Side-chain preferences of a nanobody against a mycobacterial DUF6968 protein

A phenylalanine on a β-strand marks the site considered here, its ring followed in sequence by a run of very small residues: glycine, alanine, glycine. The site belongs to a DUF6968 domain-containing protein from Mycobacteriaceae, and the binder is a nanobody of 120 residues. Every structure and every effect on binding described here is computed rather than measured.

The target sequence is: MDLQFDQPIAEREIERSDGGPDVIVKLGPPRPMNPDLPDAGWYCPYRIESLDAEPLVSFGAGIDGIQAIILSLAKIGDYLNSRTDAGLNFLDMDYCGFLSAKLPPVAPVAGR

The starting nanobody is: EVQVVESGGGLVQPGGSLRLSCAASGFTLTDIPQLLGWYRQAPGNQHERVAIIDNFGITNYPDSVKGRFTISRDNAKNTGYLQMNSLKSEDTAVYYCAATVDSDTPLLYWGQGTQVTVSS

Numbering is sequential along each chain and follows no antibody scheme. At the start, binder L35 in CDR1 lies against target strand residues A61 and G62, while binder Q34 reaches the helical target residues L71 and K75. CDR2 covers target I63 and L71, CDR3 gathers around target F59 and M33, and the framework meets the target loop carrying L37 and D39. Mutations always refer to the binder, and the starting design is the first running best.

In round 1, the binder bearing D54->G and S103->Y is predicted to underperform the running best. D54 in CDR2 originally grazes target Q67, and S103 in CDR3 makes a backbone hydrogen bond to target S58. Glycine could loosen one loop and tyrosine crowd the other, but the variant has no reliable pose in which to check either idea.

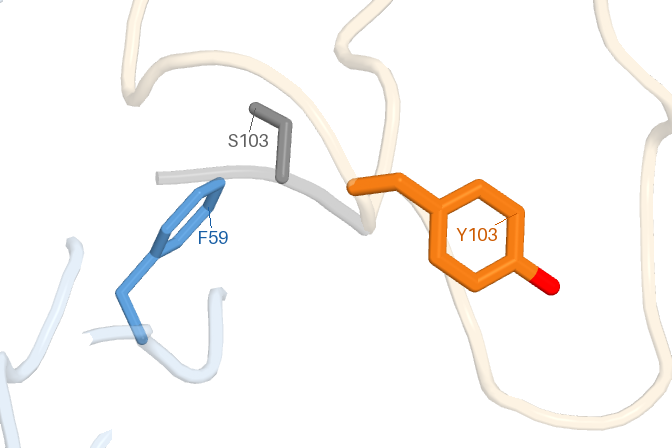
S103->Y is shown near target F59, with the old side chain in gray, the new one in orange and the target in blue. These views use one predicted model apiece and draw its polar contacts as dashes; some don't hold up in repeat predictions, and the text doesn't count them.

The I52->Y and P106->Y variant of round 2 is dropped, as it is expected to bind worse. I52 in CDR2 rests on target I63, and P106 in CDR3 nestles among target M1, L3, Y43 and F59. Both mutations put large rings into occupied space, so crowding is plausible, although the new contacts are uncertain.

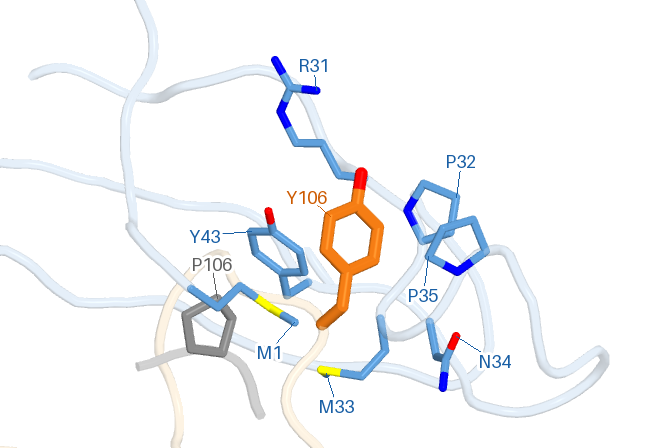
P106->Y is laid onto the earlier pose, near target M1, M33 and Y43.

Round 3 concerns D54->K and P106->L, and predicted binding worsens. Lysine reverses the charge beside target Q67, while leucine removes the proline ring that both restrains CDR3 and meets target Y43 and F59. The variant cannot be placed with confidence, and either mutation could be responsible.

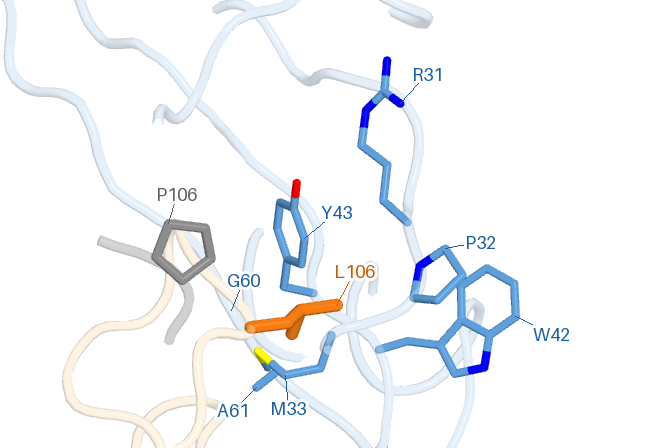
P106->L is laid onto the earlier pose, near target M33, W42 and Y43.

Taken as a pair, T100->S and L108->R in round 4 appear to disfavor binding in the model. Both original CDR3 residues touch target M33, with T100 also reaching target F59 and A61, and L108 target A40. No dependable pose emerges, but losing a methyl group and adding a charge would both be poor matches for this nonpolar patch.

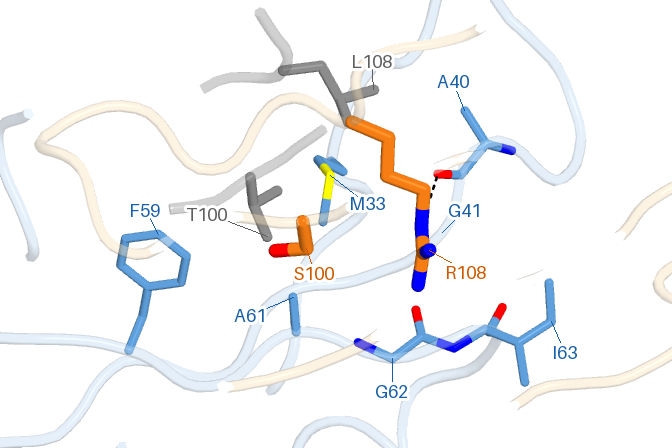
T100->S and L108->R are shown with target M33, A40, F59 and A61.

The bottom line on T100->L and P106->V, in round 5, is poorer predicted binding. The original residues both lie against target F59, and where their replacements settle is unclear. Since both replacements are hydrophobic, shape or loop geometry may matter more here than nonpolar character alone.

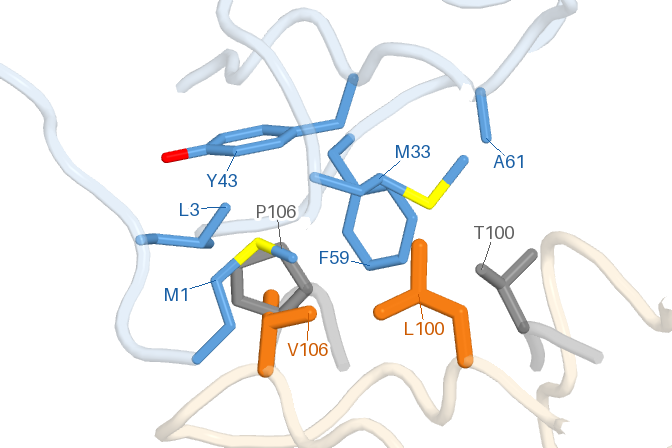
T100->L and P106->V are shown with target L3, M33, Y43 and F59.

In round 6, L35->F and D104->I are expected to leave the binder less able to bind the target. L35 sits on target A61 and G62, where a rigid ring might fit poorly so close to the backbone. D104 in CDR3 only skims target M1, L3 and V57. Isoleucine might seem suited to those neighbors, but no trustworthy pose shows it engaging them.

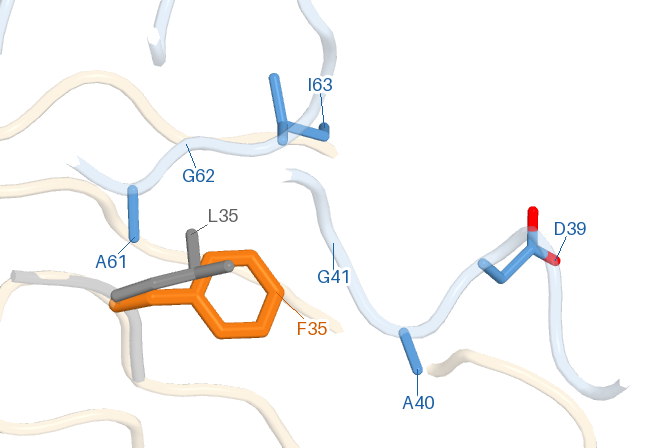
L35->F is shown beside target A61, G62 and I63.

The binder bearing L35->F and I58->R in round 7 is predicted to fall short of the running best. The same ring now accompanies a long, charged side chain in CDR2, where I58 lightly touches target I63 and Q67. The pose is again unresolved, and the recurrence casts suspicion on F35 without isolating it.

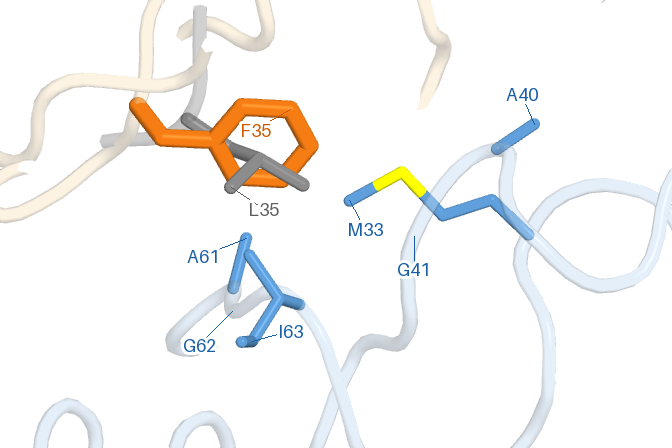
L35->F is shown with target M33, G41, A61 and I63.

The D54->N and D104->I variant of round 8 is set aside for weaker predicted binding. Each mutation removes a negative charge at the margin of the interface, near target Q67 and near the target's amino terminus respectively. Such faint contacts do not explain the result, and the variant offers no credible pose.

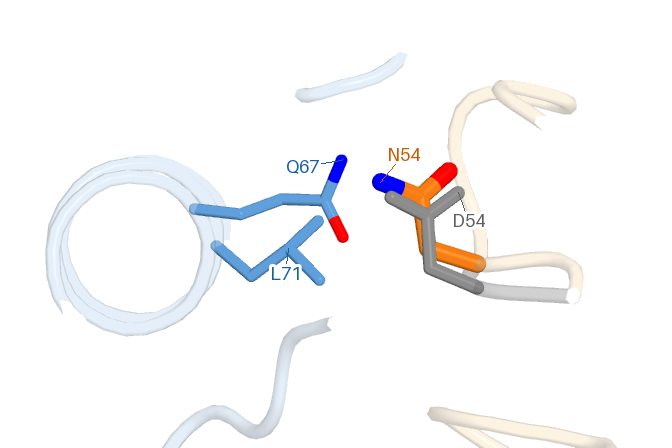
D54->N is shown beside target Q67 and L71.

Round 9 turns to L35->F and F56->L, and modelled binding worsens. F56 in CDR2 spans target I70, L71 and A101, a hydrophobic surface that the smaller leucine may cover less well. With the new contacts unknown and F35 also present, the cost of losing that ring cannot be separated out.

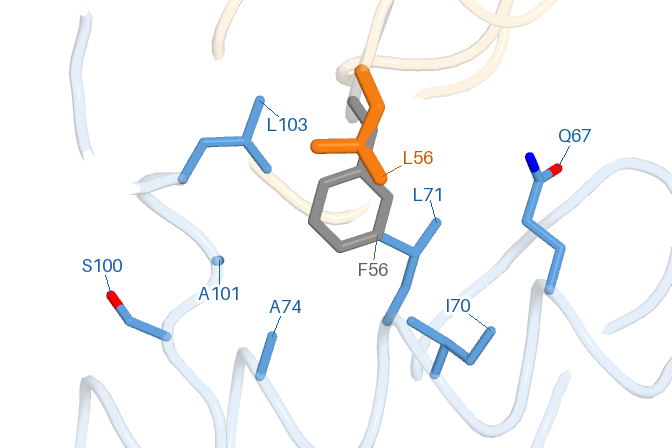
F56->L is shown with target I70, L71 and A101.

Taken together, T105->M and P106->Y in round 10 are predicted to disfavor binding. T105 in CDR3 only brushes target M1 and F59, whereas the adjacent proline is well embedded. Two bulkier residues in succession may disturb the loop, though the variant's placement is too uncertain to confirm this.

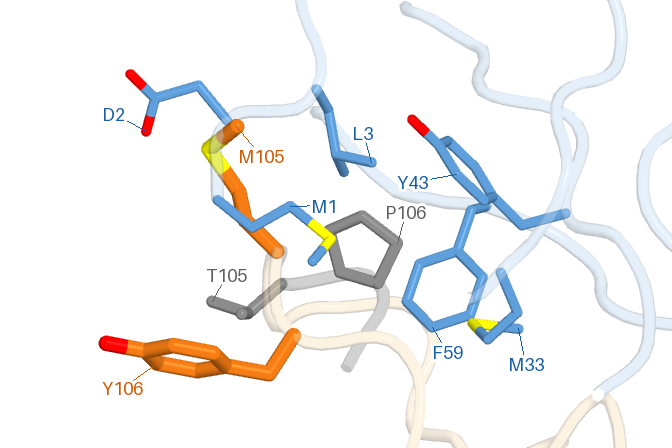
T105->M and P106->Y are laid onto the earlier pose, near target M1, L3, Y43 and F59.

For N60->G and S103->R in round 11, the verdict is poorer computed binding. Binder N60 in CDR2 scarcely reaches target I63, and the backbone bond from S103 to target S58 need not depend on a serine side chain. The old contacts thus give no clear cause, and the new ones are undetermined. The starting design remains the running best.

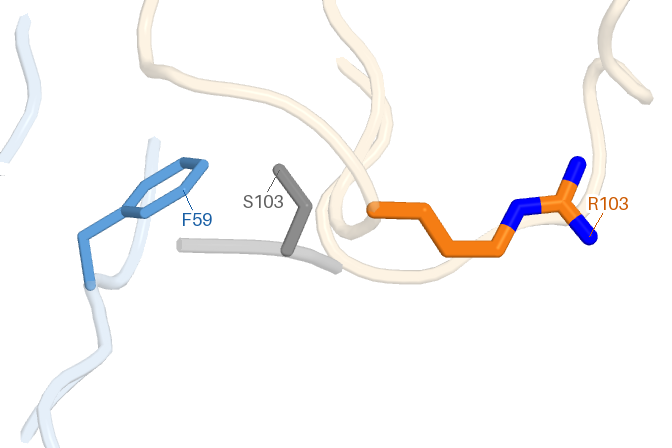
S103->R is shown near target F59.

In round 12, P33->N and I58->N are expected to leave the binder far better able to bind the target. Binder position 33 in CDR1 has no persistent contact before or after, and N58 grazes target I63 and Q67 much as isoleucine does. The differences lie elsewhere. Binder L35 and D54 now press against target I63, and P106 reaches target D2, while the hydrogen bonds from binder Y39 to target D39 and from binder S103 to target S58 disappear. Removing proline may free CDR1 and let the nanobody reseat, but neither mutation can be credited alone. Both are carried forward.

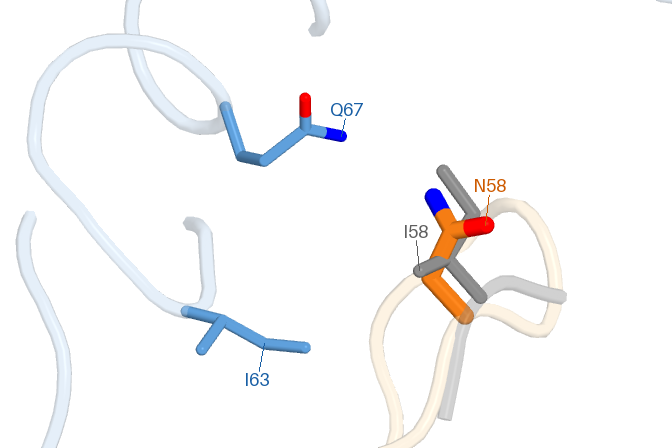
I58->N is shown beside target I63 and Q67.

The binder bearing Q34->L and V101->I in round 13 is predicted to outperform the running best. Beforehand, Q34 touches target A61 and L71 and hydrogen-bonds to the A61 backbone, whereas L34 keeps no lasting contact. I101 in CDR3, like valine, only skims target F59. Binder N33, however, gains a hydrogen bond to the target F59 backbone and packing against A61, and binder L35 extends to target G41, although binder D54 loses a hydrogen bond to target Q67. One reading is that withdrawing glutamine lets the neighboring asparagine settle onto the strand. Both mutations join the running best.

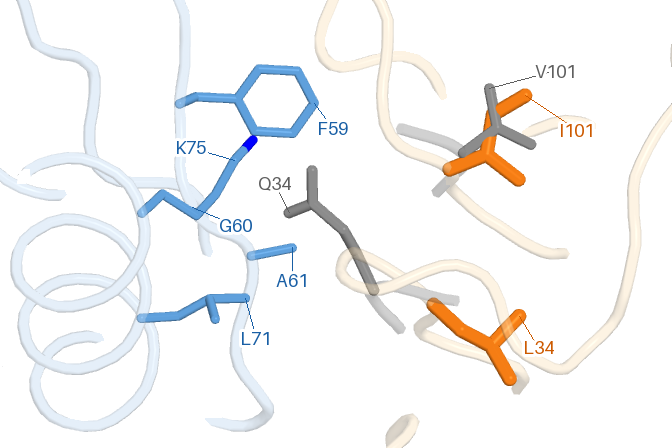
Q34->L and V101->I are shown with target F59, A61, L71 and K75.

The L35->F and T100->F variant of round 14 is discarded, with far worse predicted binding. By now L35 fits against target G41, A61, G62 and I63, and T100 against target M33. Two added rings probably overfill this closely packed region, though no secure pose is available to show it.

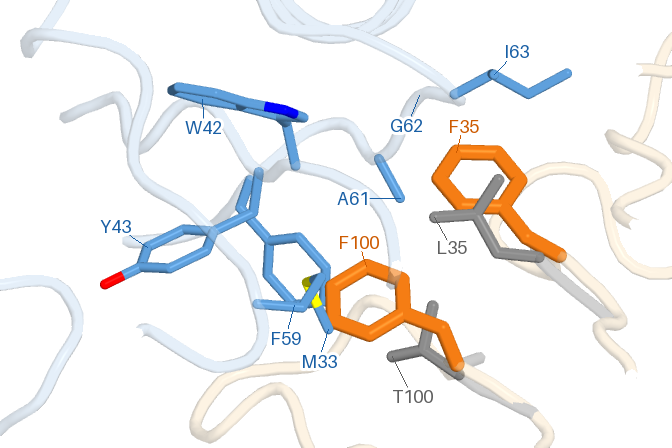
L35->F and T100->F are laid onto the earlier pose, near target M33, F59, A61 and I63.

At issue in round 15 are N33->Q and L108->V, and predicted binding worsens sharply. Binder N33 lies along target F59, G60 and A61, hydrogen-bonding to the backbone of F59 and A61. Glutamine offers the same amide one methylene farther out, yet holds no stable contact, while V108 still meets target M33. Binder I32 also leaves target L71 and K75, and binder H47 leaves target L37. Binder Y39 gains packing and a backbone hydrogen bond at target D39, evidently without compensating. The contacts point to side-chain length at binder position 33 as the likelier cause, and neither mutation is kept.

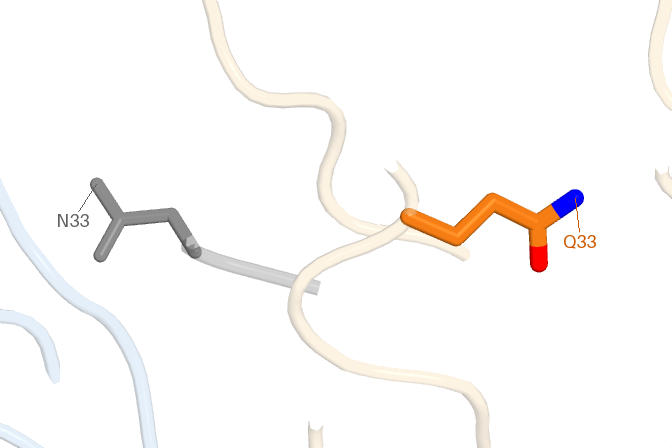
N33->Q is shown with the old binder laid onto the new pose and no target residue close enough to draw.

Taken jointly, I52->L and P106->Y in round 16 appear to disfavor binding strongly in the model. L52 preserves the contact with target I63. Y106, by contrast, merely brushes target M1, giving up proline's seat among target D2, L3, M33, Y43 and F59. Binder L107 moves against target M1 and M33 and binder N60 against target I63, but L35 loses target A61. Tyrosine seems unable to occupy the proline's niche, and the running best is unchanged.

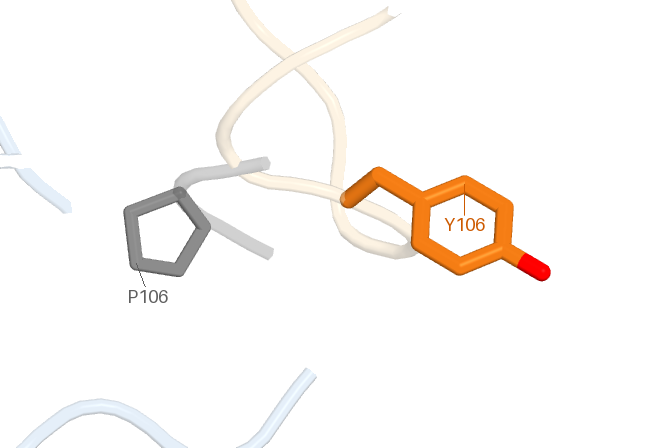
P106->Y is shown with the old binder laid onto the new pose and no target residue near enough to draw.

The best design overall is that of round 13, carrying P33->N, Q34->L, I58->N and V101->I. It is predicted to bind far better than the start, and its modelled interface is moderately confident.

Its sequence is: EVQVVESGGGLVQPGGSLRLSCAASGFTLTDINLLLGWYRQAPGNQHERVAIIDNFGNTNYPDSVKGRFTISRDNAKNTGYLQMNSLKSEDTAVYYCAATIDSDTPLLYWGQGTQVTVSS

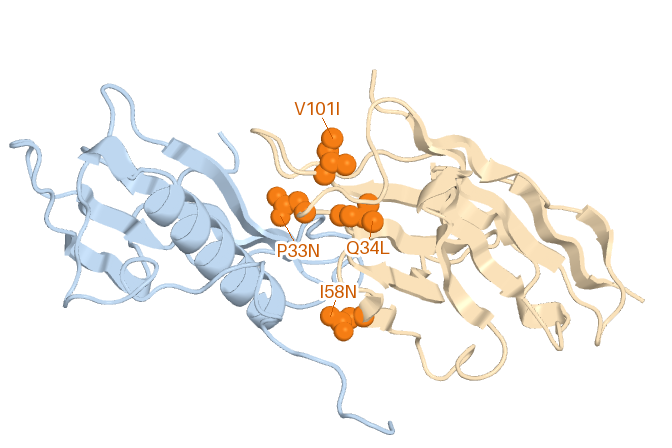
The whole final complex is shown with the target in pale blue, the binder in pale orange and the side chains that differ from the start as orange spheres.

Against this target, the predictions favor a close fit along the strand from F59 to G62. That means a short amide at binder position 33 to meet the backbone, accompanied by leucine at 34, and a leucine at 35 lying over the small strand residues. They also favor compact proline at binder position 106, against target Y43 and F59, with threonine at 100 and leucine at 108 on target M33. Around this core, the binder's hydrophobic I32 and F56 cover target L71, its I52 and D54 meet target I63, and its acidic D102 forms a salt bridge with target K75. Framework residues Y39, H47, R49 and W110 hold the target loop from L37 to A40.

Because every mutation comes paired with another, preferences at single positions remain inferences. Within that limit, the predictions favor avoiding phenylalanine at binder position 35, a longer amide at 33, a charge at 108, either smaller or bulkier residues at 100, and replacement of the proline at 106, even by another hydrophobic residue.